A glutamate on a helix of bacterial nicotinamide-nucleotide amidase, our target, lies between two binding loops of a nanobody, with a histidine and a tyrosine nearby. All structures here are computed, and every change in binding is a prediction rather than a measurement.

Target sequence: MTSLENQLAKLLQDHGLIIGTVESATGGMIAERLTSVSGASKYFKGGLVTYHNELKIRLCGVRYETLLAYGAVSPQVAEEMAAGGRKALGVDICLSDSGIAGPGGESAGKPVGLFYIGLATPEGVWSRKFIFKGNRGENRGQAVAAALKWAVEHLANG

Starting nanobody: QVQLVESGGGLVQAGGSLRLSCAASGRTSSLSAMGWFRQAPGKEREFVAAILLLVGMTYYADSVKGRFTISRDNAKNTVYLQMNSLKPEDTAVYYCAAADDFDDLTIEEYYDYWGQGTQVTVSS

This is the structural model for those sequences.
């Protein structure tokens, strides 16, 4: 079975598309997977790791009002990160994450393992919610897999 | 490690003005926000104003909006609180606070560093 990163690399190249990332809780692990494939510069332009909220504002144009209203771990912020990253990086597709990897960091209505993955393309901006049940490393790894799988699904359906 | 030192407090007549200063020292490049809180005798500490250091956006409690202005001088690592049209109810100890990262600028638990406080007394 071909890995998600190899499937995505092929789909991006077949469609002539360039991808970038804006990561928070995944810490650069999406970009690591994308660059683990030889020849990644043909489809991967770069990524941002916006770990502090001010960098989400400065680098991706996430609005403070969105952060205040919904918190960083929210569909709205994940979408703004993806859309802003697509624009800032000058790419066709941008994946983003915002989440609570654990062991702490939960709040009312936002348990450990909660992640929002964002996807921005020329057609639109979307987010998906996941609640993973692992430890910190497992939650981050599952978030990376979910992001890559979604990008594969999106491109394979087109 | 960030240290915050407030100055500029004192006694002033109602209707008057004061300017508070907060000088930051130490590892200040990590800071994203600075703000002011105040505590009147027998009351809980409450939010007054905050500024995002990199982008310069400002936020105010409703009770001071239009009368107080927060500003920054990044070259001096200093923020200021210009307090105009002071009222007796503005009497409090004013604390400078700073945060490496933030969620809600009005919530004191999100601030990592605190000054010693400076007294502002507004007489009628």
């Amino acid at each position: 079975m071909t890995s998600l990163e190899n499937q995505l690399a092929k789909l991006l190249q077949d469609h002539g598309l360039i991808i970038g990332t804006v990561e928070s809780a995944t810490g650069g692990m999406i970009a690591e997977r994308l660059t683990s494939v030889s020849g990644a510069s043909k489809y991967f332009k770069g990524g941002l790791v916006t770990y502090h909220n001010e960098l989400k504002i400065r680098l991706c144009g996430v609005r403070y009002e969105t952060l205040l209203a919904y918190g960083a771990v929210s569909p709205q912020v994940a979408e703004e990160m993806a859309a802003g990253g697509r624009k800032a990086l000058g790419v066709d597709i941008c994946l983003s994450d915002s989440g609570i990897a654990g062991p702490g960091g939960e709040s009312a209505g936002k348990p450990v393992g909660l992640f929002y993955i964002g996807l921005a393309t020329p057609e639109g901006v979307w987010s998906r919610k996941f609640i993973f049940k692992g430890n910190r490393g497992e939650n981050r790894g599952q978030a990376v897999a979910a992001a890559l799988k979604w990008a594969v699904e999106h491109l394979a359906n087109g | 490690q960030v240290q915050l030192v407030e100055s500029g407090g004192g006694l002033v007549q109602a209707g008057g003005s004061l300017r508070l200063s907060c000088a930051a020292s130490g590892r200040t490049s990590s800071l994203s926000a600075m703000g002011w809180f105040r505590q009147a005798p027998g009351k809980e500490r409450e939010f007054v104003a905050a500024i995002l250091l990199l982008v310069g956006m400002t936020y105010y409690a409703d009770s001071v909006k239009g009368r107080f202005t927060i500003s920054r001088d990044n070259a001096k690592n200093t923020v200021y609180l210009q307090m105009n049209s002071l009222k007796p109810e503005d009497t409090a100890v004013y604390y400078c606070a700073a945060a490496d990262d933030f969620d809600d600028l009005t919530i004191e638990e999100y601030y990592d560093y605190w000054g010693q406080g400076t007294q502002v007394t507004v007489s009628s």

Numbering runs sequentially along each chain, not by an antibody scheme. The glutamate is target E54. Mutations are always in the binder, and each design is made from and compared with the current lead, initially the starting nanobody.

## A lysine in CDR2

Binder V55 only grazes target E54. What does V55K do beside this acidic residue?

It is predicted to impair binding, and no reliable pose emerges. Lysine could in principle pair with glutamate, but target R58 is also nearby, and a long, positive side chain may fit poorly there.

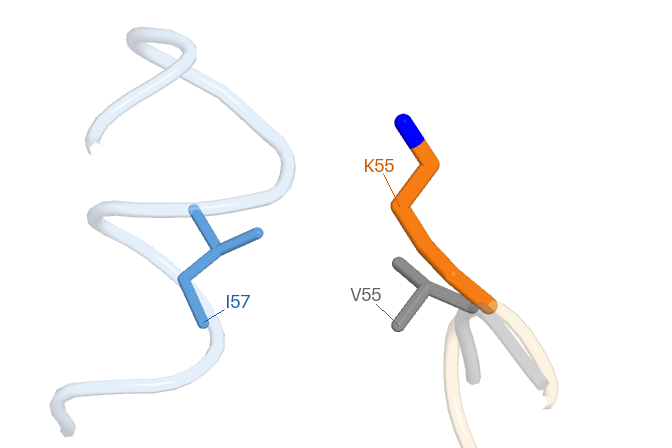
V55K laid onto the starting pose near target I57, with the old side chain gray, the new one orange and target residues blue. Throughout, dashed lines are the polar contacts of just the one model drawn; the text goes by what most predictions agree on, which may be fewer bonds.

## Positions 54, 100 and 102

Binder L54 lies against target E54 and R58, and F102 against target N53, E54, I57 and Y64. The backbones of binder L54, D100 and F102 hydrogen-bond to target E54, H52 and N53, respectively. How do L54P, D100E and F102P fare?

Computed binding goes down, with no dependable pose. Proline restricts the backbone and cannot donate a hydrogen bond, which may matter, though the three effects cannot be separated.

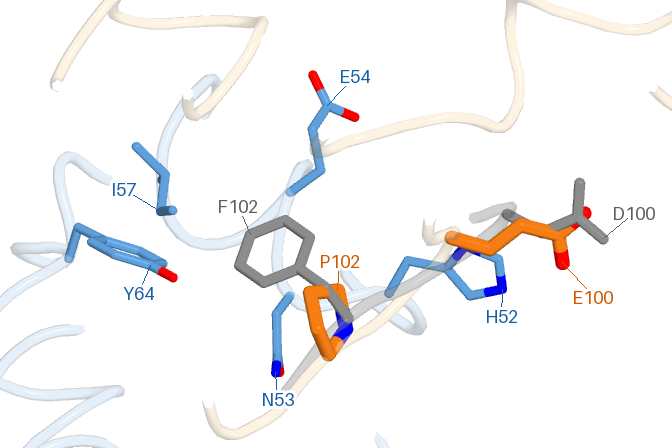
F102P and D100E with target H52, N53, E54, I57 and Y64.

## Three new rings

Binder Y59 and F102 both touch target Y64, while binder D104 rests on target L68. What follows from Y59H, F102W and D104P?

The trio is predicted to impair binding, and the pose becomes uncertain. Tryptophan may be too bulky for the phenylalanine's place, or proline may distort CDR3.

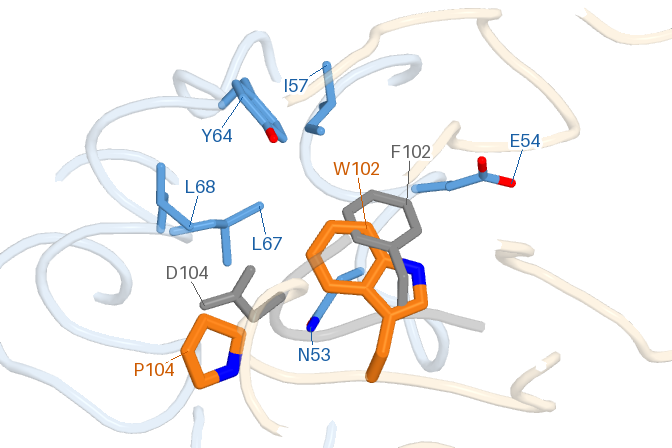
F102W and D104P with target N53, E54, I57, Y64, L67 and L68.

## Two longer side chains

Binder L52 brushes target E54 and I57, and binder D103 brushes target N53 and Y64. What happens with L52M and D103E?

Computed binding goes up, making this the current lead. M52 settles against target I57 and Y64, while E103 meets target G71 and hydrogen-bonds to the backbone of A72. Binder F102 stops packing against target N53. Extra reach probably turns glancing contacts into useful ones, though neither mutation is tested alone.

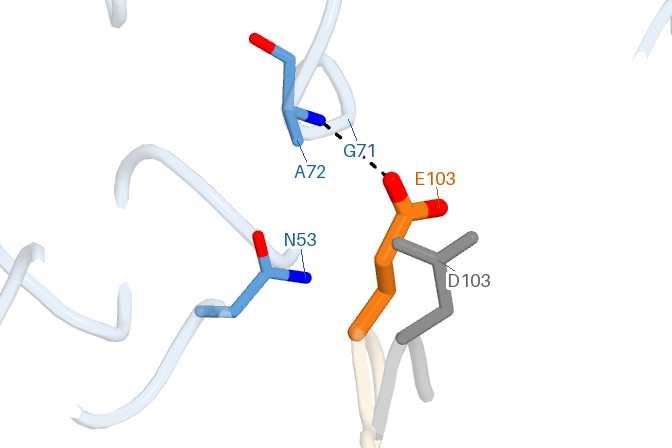
D103E with target N53, G71 and A72.

## Positions 53, 54 and 100

In the current lead, binder L53 and L54 make backbone hydrogen bonds to target E54, as D100 does to target H52. L54 also leans on target R58. Where do L53I, L54F and D100N take the design?

Computed binding hardly moves, so the current lead stays. F54 and N100 keep the R58 and H52 contacts, but CDR2's backbone bonds to target E54 disappear, as does binder S32's bond to H52. New contacts may compensate: binder D101 bonds to E54's backbone, and E103 reaches target L67.

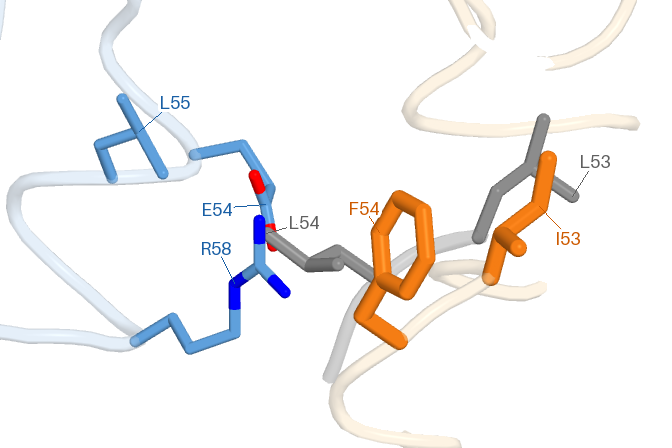
L54F and L53I with target E54, L55 and R58.

## Rearranging acids and aromatics

Binder Y59 starts out against target Y64. D101 touches target H52 and bonds to the backbone of N53, and E103 bonds to that of target A72. What comes of Y59D, D101W and E103D?

Computed binding drops sharply, leaving no trustworthy pose. Shortening E103 may forfeit its reach, while tryptophan cannot accept a hydrogen bond as aspartate does. The loss of the ring at 59 could also contribute.

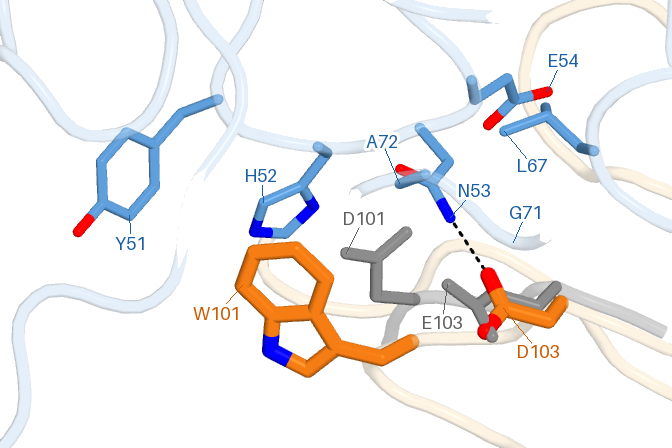
E103D and D101W with target Y51, H52, N53, E54, L67, G71 and A72.

## Farther along CDR3

Binder Y110 has no lasting contact with the target. How does Y110E compare?

It is predicted to improve binding and becomes the current lead. E110 makes no lasting contact either, so contacts do not explain the gain. An effect on loop shape or overall charge is possible.

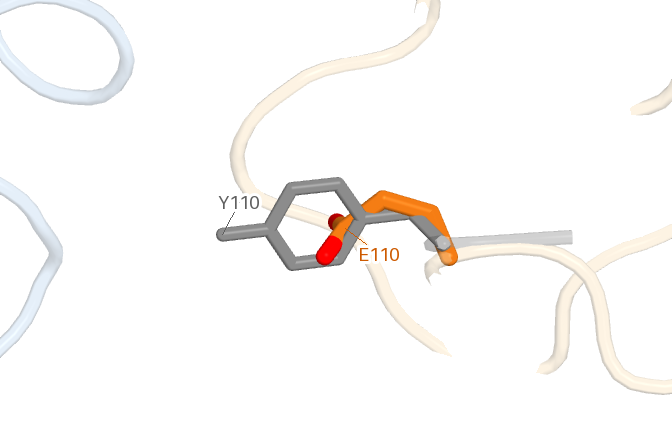
Y110E, with no target residue close enough to draw.

## Two asparagines and a leucine

Binder S32 bonds to target H52 and touches E54, F102 lies against target E54, I57 and Y64, and D104 meets target L68. What do S32N, F102L and D104N do?

They are predicted to impair binding severely, and the nanobody cannot be placed reliably. Leucine is hydrophobic but lacks phenylalanine's broad, flat face, which may be needed here. Either asparagine could share the blame.

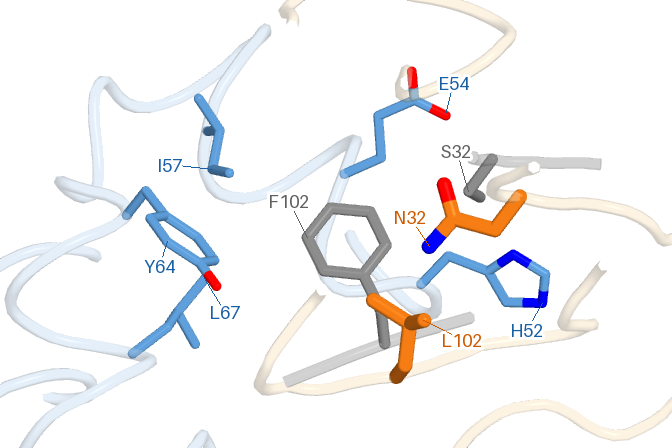
F102L and S32N with target H52, E54, I57, Y64 and L67.

## Positions 52, 101 and 102

Binder M52 and F102 share target I57 and Y64, while D101 sits against target H52 and N53. How does the interface respond to M52Y, D101T and F102I?

Computed binding falls a long way, with no clear pose. A rigid tyrosine may crowd the space that flexible methionine fills, and the two beta-branched replacements may reshape CDR3.

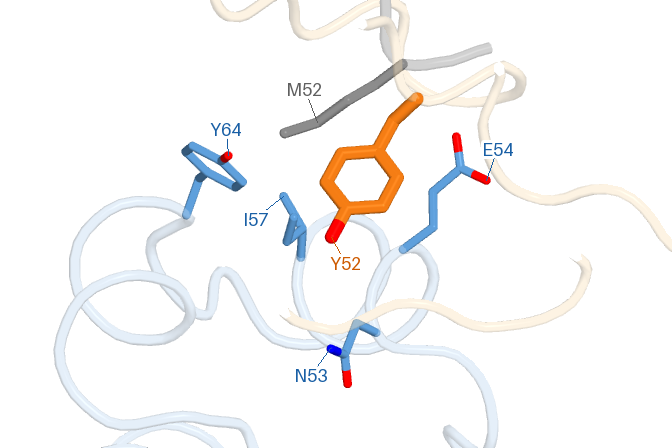
M52Y with target N53, E54, I57 and Y64.

## An arginine and a glutamine

Binder L53 bonds through its backbone to target E54, and D101 bonds to the backbone of target N53. What is the effect of L53R with D101Q?

Computed binding goes down. Yet both positions keep their contacts, and Q101 adds a hydrogen bond to target N53, so the contacts leave the loss unexplained. Both mutations make the binder more positive, which might be unfavorable here.

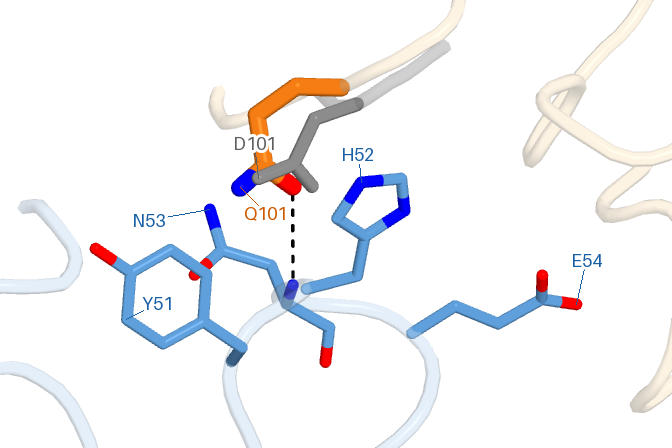
D101Q with target Y51, H52, N53 and E54.

## Positions 30, 54 and 105

Binder S30 skims target H52, L54 covers target E54 and R58, and L105 lies on target Y64 and bonds to it through the backbone. What about S30N, L54G and L105I?

Computed binding is about level, and the current lead remains. N30 still skims H52, and I105 retains only the backbone bond to Y64. G54 makes little contact, and CDR2's backbone bonds to target E54 vanish. This suggests that leucine at 54 is dispensable.

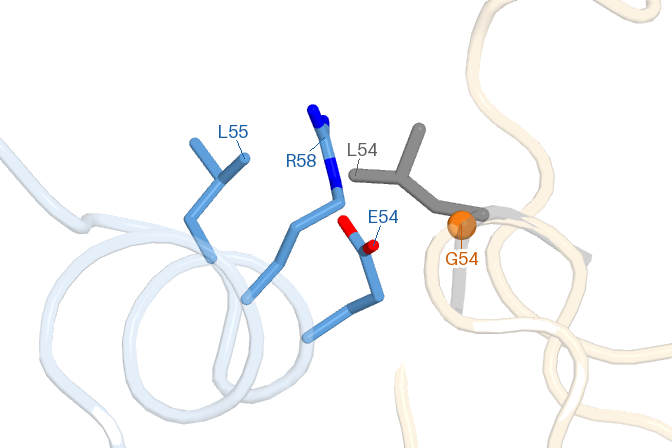
L54G with target E54, L55 and R58.

## Valine, arginine and tyrosine

Binder L53 and L54 bond to target E54, L54 also touches target R58, and D100 bonds to target H52. How do L53V, L54R and D100Y turn out?

No real change in binding is predicted, and the mutations are not kept. R54 lies against target R58 despite their like charges, V53 loses contact, and Y100 only grazes H52. Binder S32 and V55 lose hydrogen bonds, perhaps offset by a new one from D101 to the backbone of target E54.

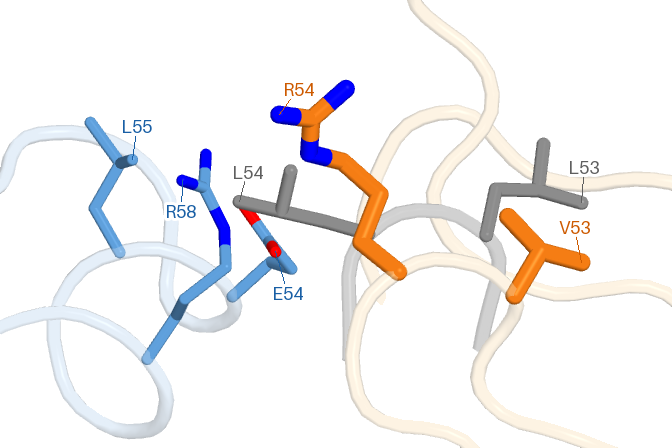
L54R and L53V with target E54, L55 and R58.

## Hydrophobic residues in CDR1 and CDR3

Binder S30 lightly touches target H52, A33 has no stable target contact, and L105 sits against target Y64. What results from S30M, A33L and L105V?

The combination is predicted to improve binding and takes over as the current lead. M30, L33 and V105 show the same contacts as their predecessors, but binder V55 now packs against target E54. The loops may settle differently, though no single mutation can be credited.

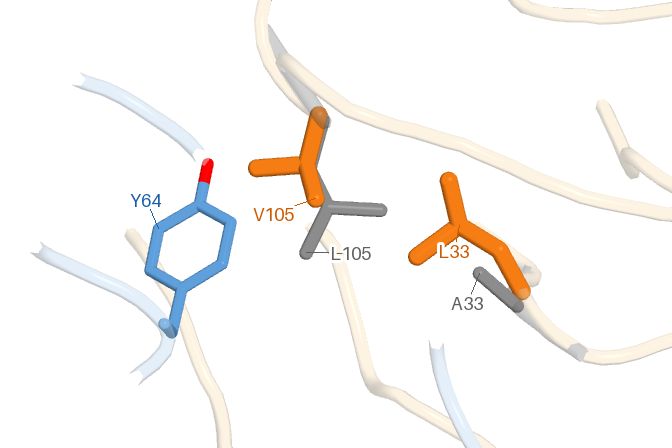
L105V and A33L with target Y64.

## A leucine and two serines

Binder V55 now lies against target E54 and R58, D100 bonds to target H52, and D104 rests on target L68. What happens on making V55L, D100S and D104S?

Computed binding goes down steeply. Binder L55 adds contact with target I57 and S100 keeps its bond, but S104 only brushes target Y64 and L68. Binder F102 loses contact with target E54 and I57, and L53 loses its backbone bond. The larger leucine may displace F102, although removing two acids could also matter.

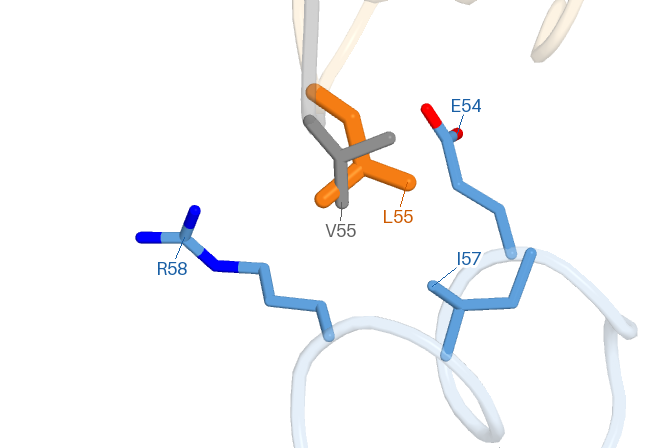
V55L with target E54, I57 and R58.

## Three neighbors in CDR2

Binder M52 contacts target I57 and Y64, L53 and L54 bond to target E54, and L54 touches target R58. How does the stretch take M52Y, L53M and L54V?

These are predicted to impair binding greatly, and no convincing pose remains. Positions 53 and 54 have tolerated other changes, whereas both designs with M52Y fare badly. That casts suspicion on the tyrosine without proving the case.

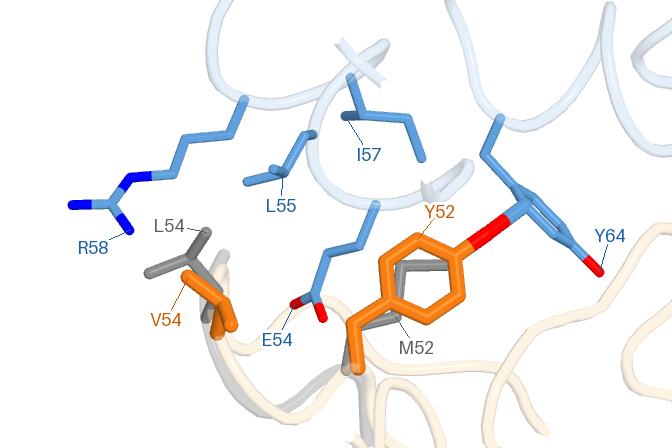
L54V and M52Y with target E54, L55, I57, R58 and Y64.

## An alanine at 58

Binder T58 makes no persistent target contact. What does T58A change?

Computed binding stays about the same, as does the current lead. A58 has no persistent contact either, so this side chain probably contributes little.

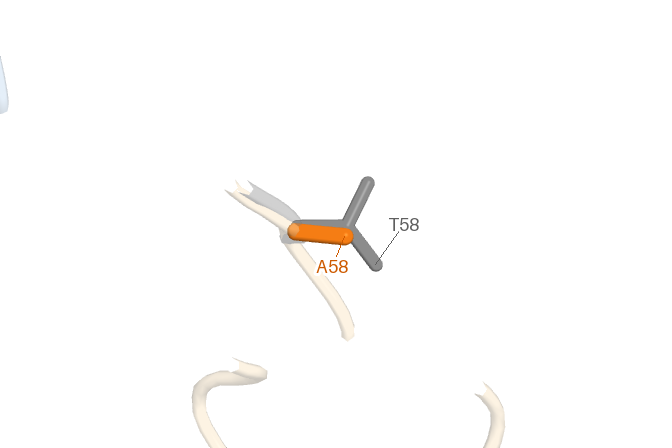
T58A, with no target residue within drawing range.

## Position 53 alone

Binder L53 meets target E54 through its backbone. What does L53P do?

It is predicted to impair binding. P53 loses contact, and binder S32, L54 and V55 lose hydrogen bonds, although V55 gains contact with target I57 and D101 bonds to target E54's backbone. Similar losses were tolerated with isoleucine or valine here, so proline's constraint on the loop may be the added cost.

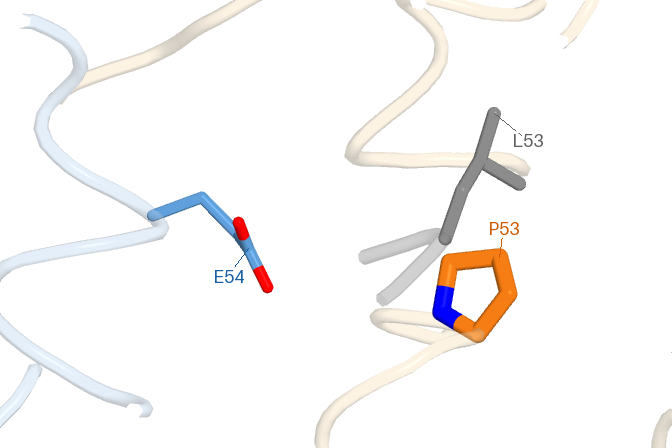
L53P with target E54.

The best design overall carries S30M, A33L, L52M, D103E, L105V and Y110E. Its computed binding is far above the starting nanobody's, and its interface is predicted with confidence.

Final nanobody: QVQLVESGGGLVQAGGSLRLSCAASGRTSMLSLMGWFRQAPGKEREFVAAIMLLVGMTYYADSVKGRFTISRDNAKNTVYLQMNSLKPEDTAVYYCAAADDFEDVTIEEEYDYWGQGTQVTVSS

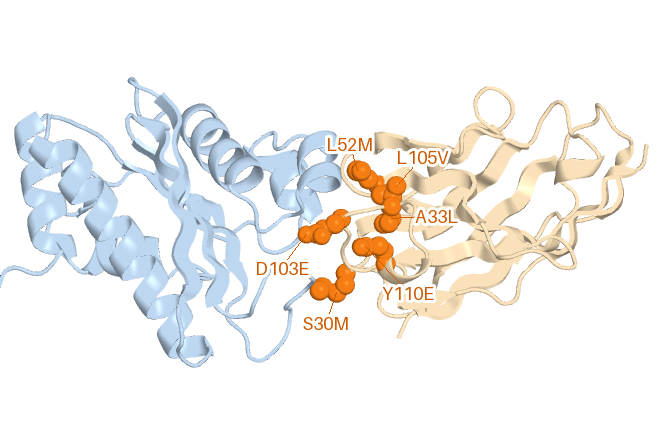
The final complex, with the target pale blue, the binder pale orange and side chains that differ from the start as orange spheres.

The predictions favor hydrophobic cover for target I57 and Y64: methionine at binder position 52, phenylalanine at 102, and a compact aliphatic residue such as valine at 105 beside Y64. Around target H52, N53 and E54 they favor hydrogen bonds, many involving backbone, with serine at binder 32, aspartate at 101 and valine at 55. Glutamate at binder 103 reaches target G71 and A72, aspartate at 104 meets target L68, and glutamate at 110 is favored without a lasting contact. Binder positions 54 and 58 appear more forgiving.

The predictions disfavor lysine at binder 55 and proline at 53, each tested alone. They also argue against tyrosine at 52 and against replacing D101, F102 or D104, although that evidence comes entirely from combined mutations.